# An antibody Fv against a phage minor tail protein

The surface this Fv covered on the minor tail protein of an unclassified Caudoviricetes phage ran from a charged helical stretch, across strands and an asparagine-bearing turn, to a hydrophobic patch. All structures and binding outcomes described here were predicted by computation, and none came from an experiment.

Target: MAIHSKVSKKKIEDGVRDRKAFNLNGTMFGVEFDEKFPYSNSFRRDVEGATYTINSYQQPVAWFKDGEWFVTERKWGVTTTNHTSNARLAIYNVTGKWPTPVPF

Starting Fv: VH: EVQLQQSGPELVRPGASMKISCKASGYTSTNTSMNWVKQSHGKNLEWIGLIFTDIGYASYNQKFKGKATLTVDKSSSTAYMELLSLTSEDSAVYYCARATYDDDGDEIWDYWGQGTTLTVSS VL: QAVVTQESALTTSPGETVTLTCRSSTGAVTTSNSANWVQEKPDHLFTGLIGGTSNRLPGVPARFSGSLIGDKAALTITGAQTEDEAIYFCALTQGLTTVFGGGTKLTVL

The two are predicted to dock like this:
Amino acid sequence: MAIHSKVSKKKIEDGVRDRKAFNLNGTMFGVEFDEKFPYSNSFRRDVEGATYTINSYQQPVAWFKDGEWFVTERKWGVTTTNHTSNARLAIYNVTGKWPTPVPF
Amino acid sequence: EVQLQQSGPELVRPGASMKISCKASGYTSTNTSMNWVKQSHGKNLEWIGLIFTDIGYASYNQKFKGKATLTVDKSSSTAYMELLSLTSEDSAVYYCARATYDDDGDEIWDYWGQGTTLTVSS
Amino acid sequence: QAVVTQESALTTSPGETVTLTCRSSTGAVTTSNSANWVQEKPDHLFTGLIGGTSNRLPGVPARFSGSLIGDKAALTITGAQTEDEAIYFCALTQGLTTVFGGGTKLTVL
Repeated sequence: MAIHSKVSKKKIEDGVRDRKAFNLNGTMFGVEFDEKFPYSNSFRRDVEGATYTINSYQQPVAWFKDGEWFVTERKWGVTTTNHTSNARLAIYNVTGKWPTPVPF
Repeated sequence: EVQLQQSGPELVRPGASMKISCKASGYTSTNTSMNWVKQSHGKNLEWIGLIFTDIGYASYNQKFKGKATLTVDKSSSTAYMELLSLTSEDSAVYYCARATYDDDGDEIWDYWGQGTTLTVSS
Repeated sequence: QAVVTQESALTTSPGETVTLTCRSSTGAVTTSNSANWVQEKPDHLFTGLIGGTSNRLPGVPARFSGSLIGDKAALTITGAQTEDEAIYFCALTQGLTTVFGGGTKLTVL
């Protein structure tokens, strides 16, 4: 499936740049920190204090906290891995710096 | 063939709340959102908000925050909109409308419900 | 919040080509706005025509096409028919927000 060339880089990069909400394909979401977003797990330490999260479905895969971008090293499946890779690349393209990987 | 069937017309008193349902049939739920739209007196359309049906995440037009609450019941393929603290300004026809997404991330509004007329008596 | 502007009314004749436009107050309309065109016929019948700027929905006649013209989204009906008499709304998306235009009443005489 060669759908990566059809992913809108602009939507993800605009979300990273401005920390504004986006949805990509109804499956990948950038959101300002919002207690109403139905996160799939409790990210007590890592989501607390984050001002923006990028999510594969309900699972945070990257977030902005204390002026710094973080990205998960956890893997769940092919779709979430692709979303994580797209977020990582968008963060690098916008900021010139790779996000800090975390094991959770 | 996709069909969106909304609940019937309602006559309610000011200050009450009411819930409109939108039952989807004829499709497999994947990567969709259900949008809600207000049409006042057969005129302008106002987008109220959407809910992403797979994860139940709702996002609202700022104008309707505190007025509308969107939910889904995935087991029955039914979306709901609850309207609170009704006034005569809420009298309108309300629609649900499905959006899907293509590989380029385009949003495509393909099916509309038949509308639910709400009349708030003074 | 963006204001989306459409012609209030247009008149055409069977067989003619007519173009409806959709403008945003915040700047040029681009493919990122995922323009959608929806037809309203009597008794609140809404039918999607075009999504994602130019994608004709299944079952929609080939005479309907969507595009960007200059700074605007456009719906073109090539060879209008009497049953095309309706109100046409455009919708533009930014982020998670969608804004509708005021609608264009198309009369086919």

Residues are numbered sequentially along each chain, not by an antibody scheme. At the start, VH Phe52, Ile55 and Tyr57 of CDR-H2 covered the patch around target Phe29, Val31, Phe37 and Pro38. VH Tyr101 lay on the turn at target Asn23, Asn25 and Gly26, and VL Leu96 rested on target Ala21, Phe22 and Asn23. Each variant was compared with the baseline, the best design up to that point.

## VH D104N

The CDR-H3 substitution VH D104N ranked lower than the starting design. The aspartate had only grazed target Ser8, whereas the asparagine lay against Ser5 and made backbone hydrogen bonds to both serines. These added contacts did not explain the decline, and VH Asp104 stayed.

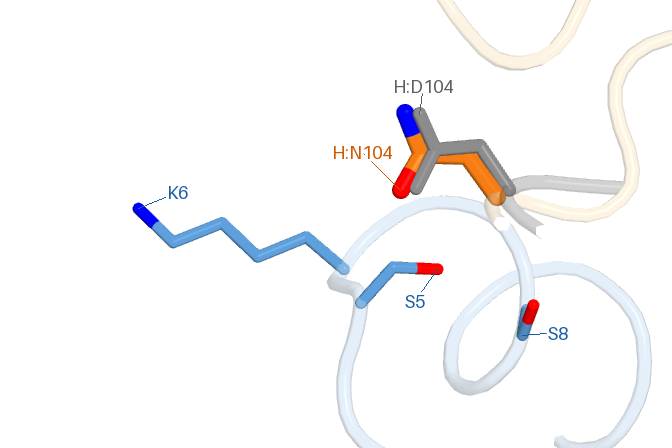
VH D104N near target Ser5, Lys6 and Ser8, with the old side chain gray, the new one orange and target residues blue. These views use one predicted model apiece and draw its polar contacts as dashes; the description keeps to bonds found in a majority of the models.

## VH Y101H

With VH Y101H, also in CDR-H3, predicted affinity was essentially unchanged. Tyrosine had spanned target Asn23, Asn25 and Gly26, while the smaller histidine reached only Asn25. However, VH Asn31, Asp102 and Asp103 all picked up contacts with that same asparagine, which may have offset the loss. The starting design remained the baseline.

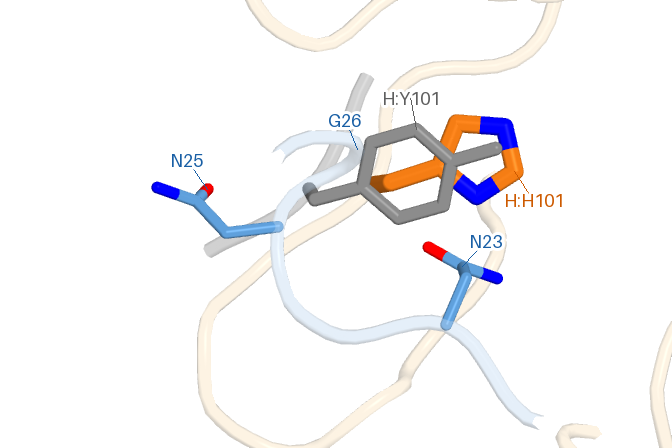
VH Y101H beside target Asn23, Asn25 and Gly26.

## VH N31P and VH D54Y

Together, VH N31P and D54Y outperformed the baseline in silico. In CDR-H1, proline settled onto target Gly26 and Thr27, where asparagine had been only loosely engaged. In CDR-H2, the new tyrosine packed against target Tyr57, which the aspartate had hardly reached. VH Tyr101 also gained a hydrogen bond to target Asn23.

Both rings plausibly buried more surface than the polar side chains they replaced, but neither substitution was tried alone. Both were carried forward.

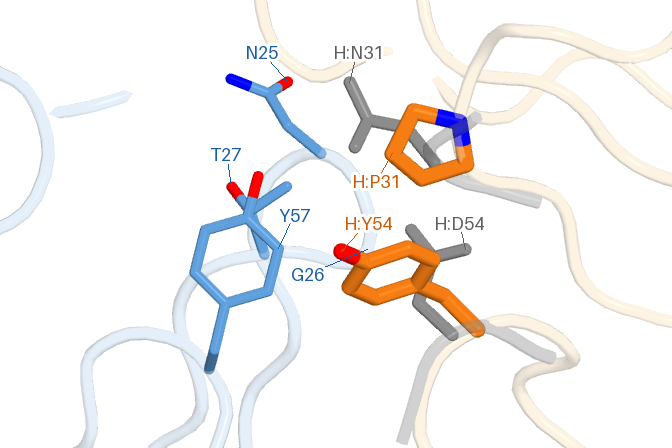
VH N31P and D54Y with target Asn25, Gly26, Thr27 and Tyr57.

## VH Y57F and VL G95W

Pairing VH Y57F with VL G95W gave a better predicted binder. Without its hydroxyl, VH residue 57 gave up a hydrogen bond to target Asp34, but it kept Val31, Phe37 and Pro38 and added Phe29, a fitting environment for a nonpolar ring. In CDR-L3, tryptophan reached target Asp14 and Lys20, where glycine had merely brushed Ala21.

Elsewhere, VH Ile55 lost target Pro38, and VH Tyr101 lost its contact with Gly26 and its hydrogen bond to Asn23. The pair became the baseline, although this variant could not apportion the gain.

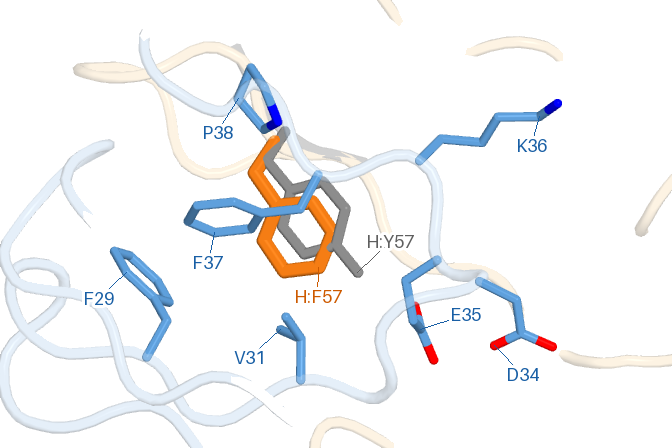
VH Y57F among target Phe29, Val31, Asp34, Phe37 and Pro38.

## VL S34D

Predicted affinity was higher with VL S34D. This CDR-L1 serine had made no lasting contact with the target, whereas aspartate formed a salt bridge with Lys11 on the target's helix. Nearby, VL Ser32 came to rest on target Lys10. Charge complementarity was the likely source of the gain, and the substitution was kept.

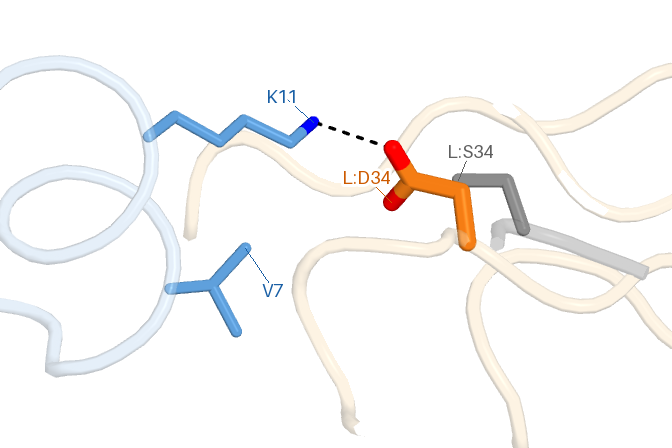
VL S34D beside target Val7 and Lys11.

## VH I55K and VL W95I

The variant carrying VH I55K and VL W95I ranked far lower. In the baseline, VH Ile55 had nestled among target Phe29, Phe37, Tyr57 and Gln58, and VL Trp95 had lain against target Asp18 and Lys20. The variant could not be placed reliably on the target, so its contacts were unknown. Burying a lysine's charge among aromatic rings would be costly, but that explanation remained an inference. Both substitutions were dropped.

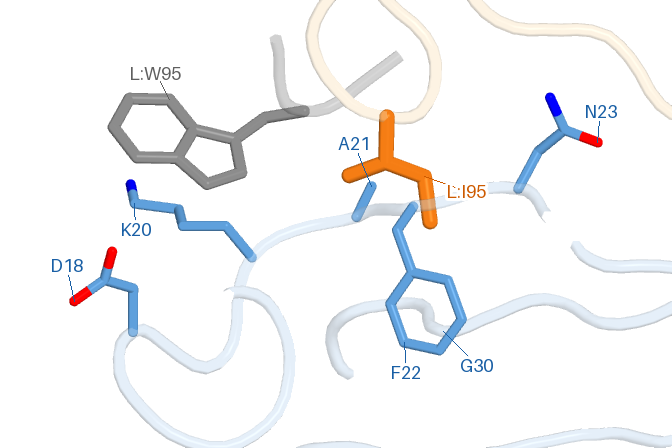
VL W95I, overlaid on the earlier design's pose, near target Asp18, Lys20, Ala21 and Phe22.

## VH D106V and VL L96Y

Combining VH D106V with VL L96Y produced a much poorer predicted binder. In CDR-H3, valine packed against target Val7, where aspartate had skimmed Val7 and Lys11. In CDR-L3, tyrosine kept the leucine's contacts with target Ala21, Phe22 and Asn23, added Phe29, and hydrogen-bonded to the backbone of Phe22 and Gly30.

VH Phe57 lost target Val31, but the contacts hardly accounted for so large a fall. The tyrosine may have crowded the hydrophobic patch, or removing an acid near target Lys11 may have hurt. Neither substitution was retained.

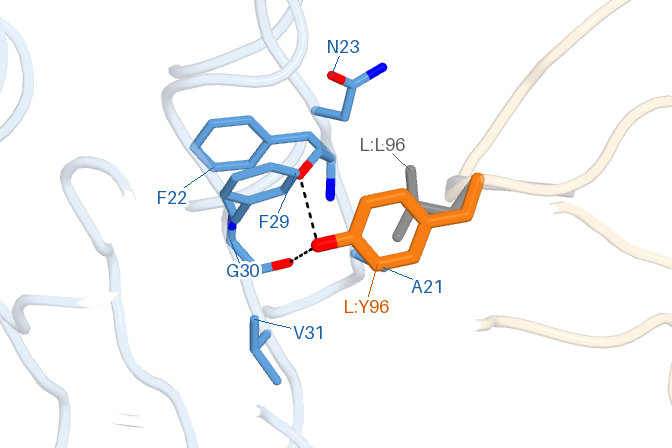
VL L96Y with target Ala21, Phe22, Asn23, Phe29 and Gly30.

## VH Y101H in a new background

On the updated baseline, VH Y101H underperformed in silico. Histidine again held target Asn25 while letting go of Asn23 and Gly26. VH Glu107 gained a hydrogen bond to target Asn23, but VH Pro31 slipped off Gly26. The extra contacts around target Asn25 seen earlier did not appear, perhaps partly because proline could not hydrogen-bond as VH Asn31 had. Tyrosine stayed.

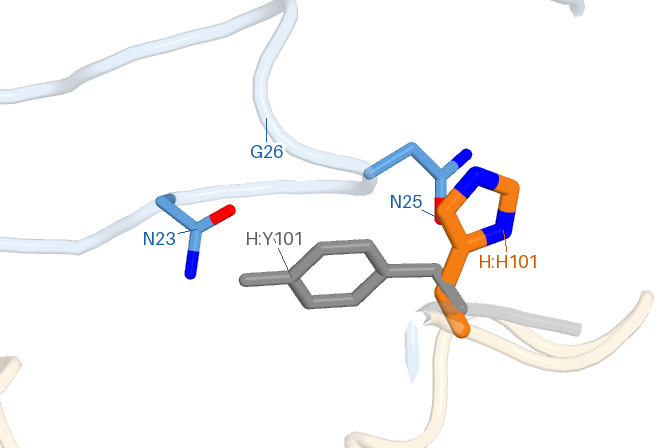
VH Y101H against target Asn23, Asn25 and Gly26.

## VL W95G

The reversion VL W95G ranked about level with the baseline. Glycine gave up the packing against target Asp18 and Lys20 for glancing contact with Ala21 and Phe22, and VH Pro31 lost target Gly26. The indole apparently brought little net benefit, which suggested that VH Y57F had driven the earlier paired gain. The baseline kept its tryptophan.

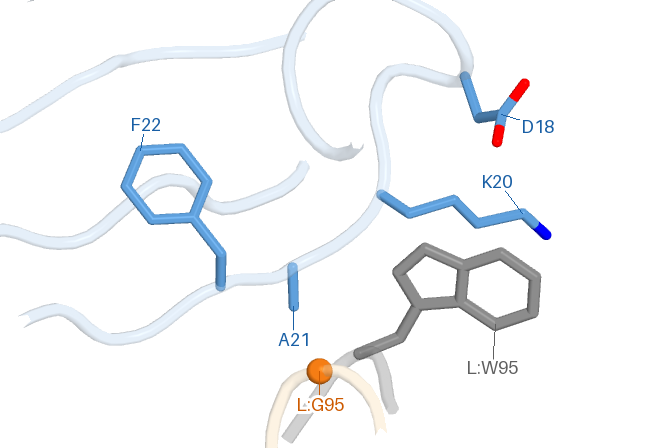
VL W95G near target Asp18, Lys20, Ala21 and Phe22.

## VH F57I

VH F57I lowered predicted affinity sharply and was discarded. Isoleucine still touched target Phe37 and Pro38 but no longer reached Phe29 or Val31, and the neighboring VH Ile55 lost target Phe37 and Tyr57. Hydrophobicity alone seemed insufficient here. A flat ring probably spanned the patch and supported its neighbor in a way that a shorter, branched side chain could not.

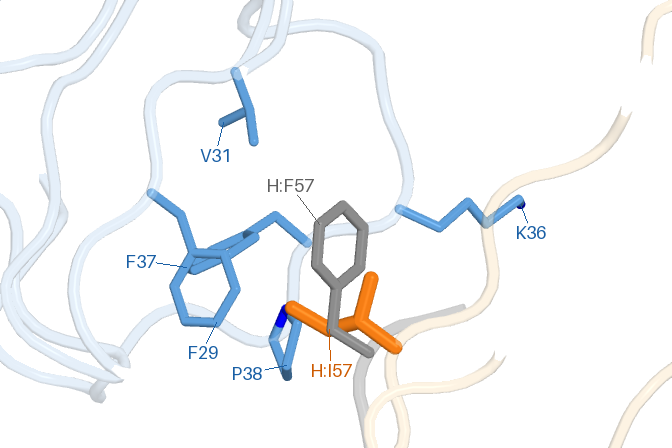
VH F57I among target Phe29, Val31, Phe37 and Pro38.

## VH F57Y and VH Y101F

VH F57Y with VH Y101F ranked lower, leaving the baseline unchanged. VH Tyr57 recovered the hydrogen bond to target Asp34 and held Phe37 and Pro38, but lost Phe29 and Val31. VH Phe101 covered the same turn residues as the tyrosine had. The contacts therefore pointed to VH position 57, though a cost from removing the hydroxyl at 101 could not be excluded.

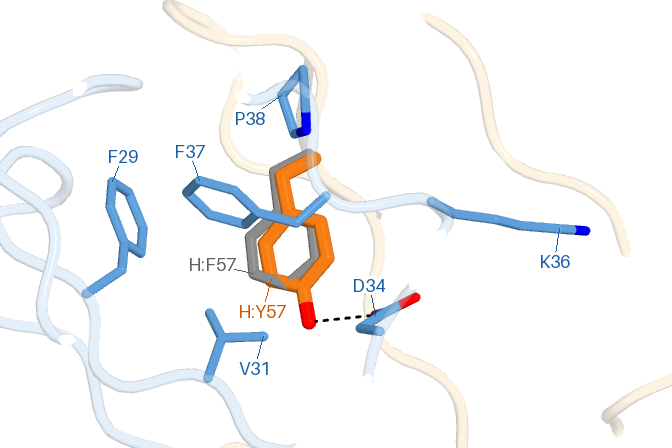
VH F57Y with target Phe29, Val31, Asp34, Phe37 and Pro38.

## VL W95Y

VL W95Y made a better predicted binder. Like tryptophan, tyrosine lay against target Asp18 and Lys20, but it also reached Asp14 and hydrogen-bonded to Asp18, while VL Leu96 lost target Phe22. The smaller ring seemed to fit this charged edge of the helix better than the indole, and the variant became the baseline.

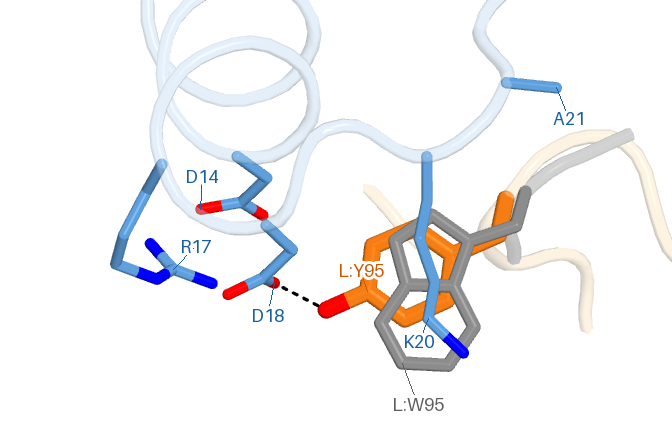
VL W95Y beside target Asp14, Arg17, Asp18 and Lys20.

## VH P31N and VL Y95G

Restoring two starting residues through VH P31N and VL Y95G gave lower predicted affinity. Asparagine kept target Thr27 but lost Gly26. Glycine surrendered the contacts with target Asp14, Asp18 and Lys20, although VL Leu96 regained Phe22. Since glycine had matched tryptophan and tyrosine had beaten it, VL position 95 probably explained at least part of the decline, leaving the proline's share unresolved. Neither reversion was adopted.

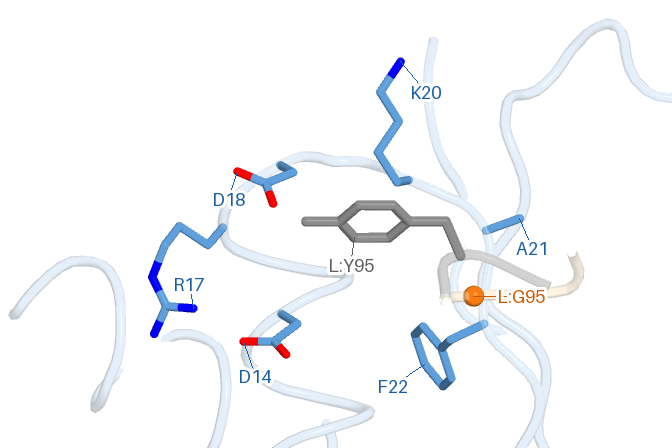
VL Y95G near target Asp14, Asp18, Lys20, Ala21 and Phe22.

## VL S32D

In CDR-L1, VL S32D underperformed the baseline in silico. Aspartate kept the serine's packing against target Lys10 and added a salt bridge to it, but also sat close to the negatively charged target Asp14. VH Asp104 lost its backbone hydrogen bonds to target Ser5 and Ser8, and VL Tyr95 its packing against Asp18. Repulsion and these losses may have outweighed the new ion pair. Serine was retained.

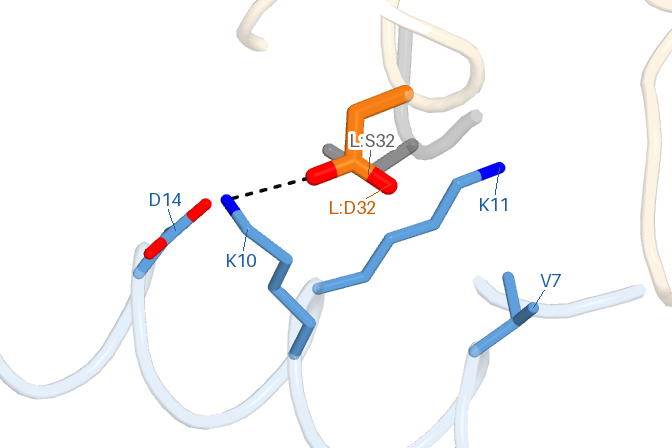
VL S32D with target Val7, Lys10, Lys11 and Asp14.

## VL Y95F

VL Y95F left predicted affinity about where it was. Phenylalanine preserved the packing against target Asp14, Asp18 and Lys20 without the hydrogen bond to Asp18, and VL Leu96 regained target Phe22. The fit of the ring thus appeared to matter more than its hydroxyl. Tyrosine remained in the baseline.

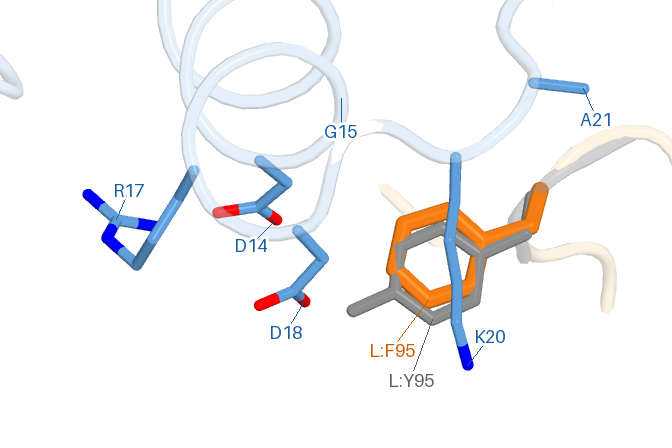
VL Y95F beside target Asp14, Arg17, Asp18 and Lys20.

## The resulting Fv and the target's preferences

The best design carried VH N31P, D54Y and Y57F with VL S34D and G95Y. It ranked far higher than the starting Fv, and its interface was predicted with confidence.

Final Fv: VH: EVQLQQSGPELVRPGASMKISCKASGYTSTPTSMNWVKQSHGKNLEWIGLIFTYIGFASYNQKFKGKATLTVDKSSSTAYMELLSLTSEDSAVYYCARATYDDDGDEIWDYWGQGTTLTVSS VL: QAVVTQESALTTSPGETVTLTCRSSTGAVTTSNDANWVQEKPDHLFTGLIGGTSNRLPGVPARFSGSLIGDKAALTITGAQTEDEAIYFCALTQYLTTVFGGGTKLTVL

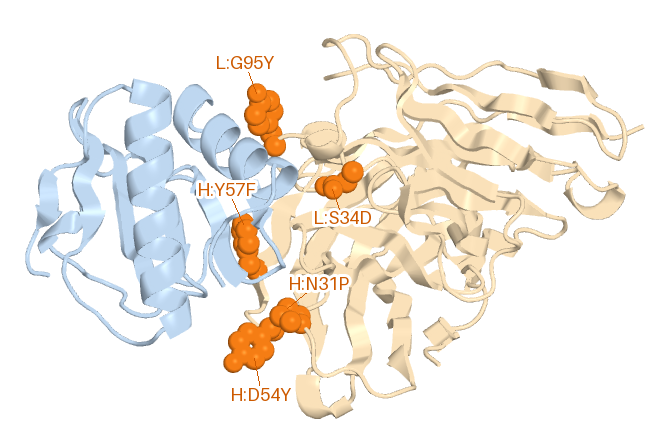
The whole final complex, with the target pale blue, the binder pale orange and side chains that differ from the start as orange spheres.

On the target's hydrophobic patch, the predictions favored phenylalanine at VH 57, accompanied by VH Phe52 and Ile55. Around the turn, they favored tyrosine over histidine at VH 101 in the later background. VH Pro31 and Tyr54 helped as a pair, covering target Gly26, Thr27 and Tyr57. Along the helix, the preferences were an aspartate at VL 34 opposite target Lys11, a neutral serine at VL 32, and tyrosine or phenylalanine at VL 95.

The predictions argued against isoleucine at VH 57, asparagine at VH 104 and an acid at VL 32, close to target Asp14. VH I55K with VL W95I, and VH D106V with VL L96Y, were strongly disfavored, though only tested as pairs. Overall, they favored well-fitted rings and charges suited to their whole neighborhood, and an extra hydrogen bond or salt bridge did not by itself ensure higher predicted affinity.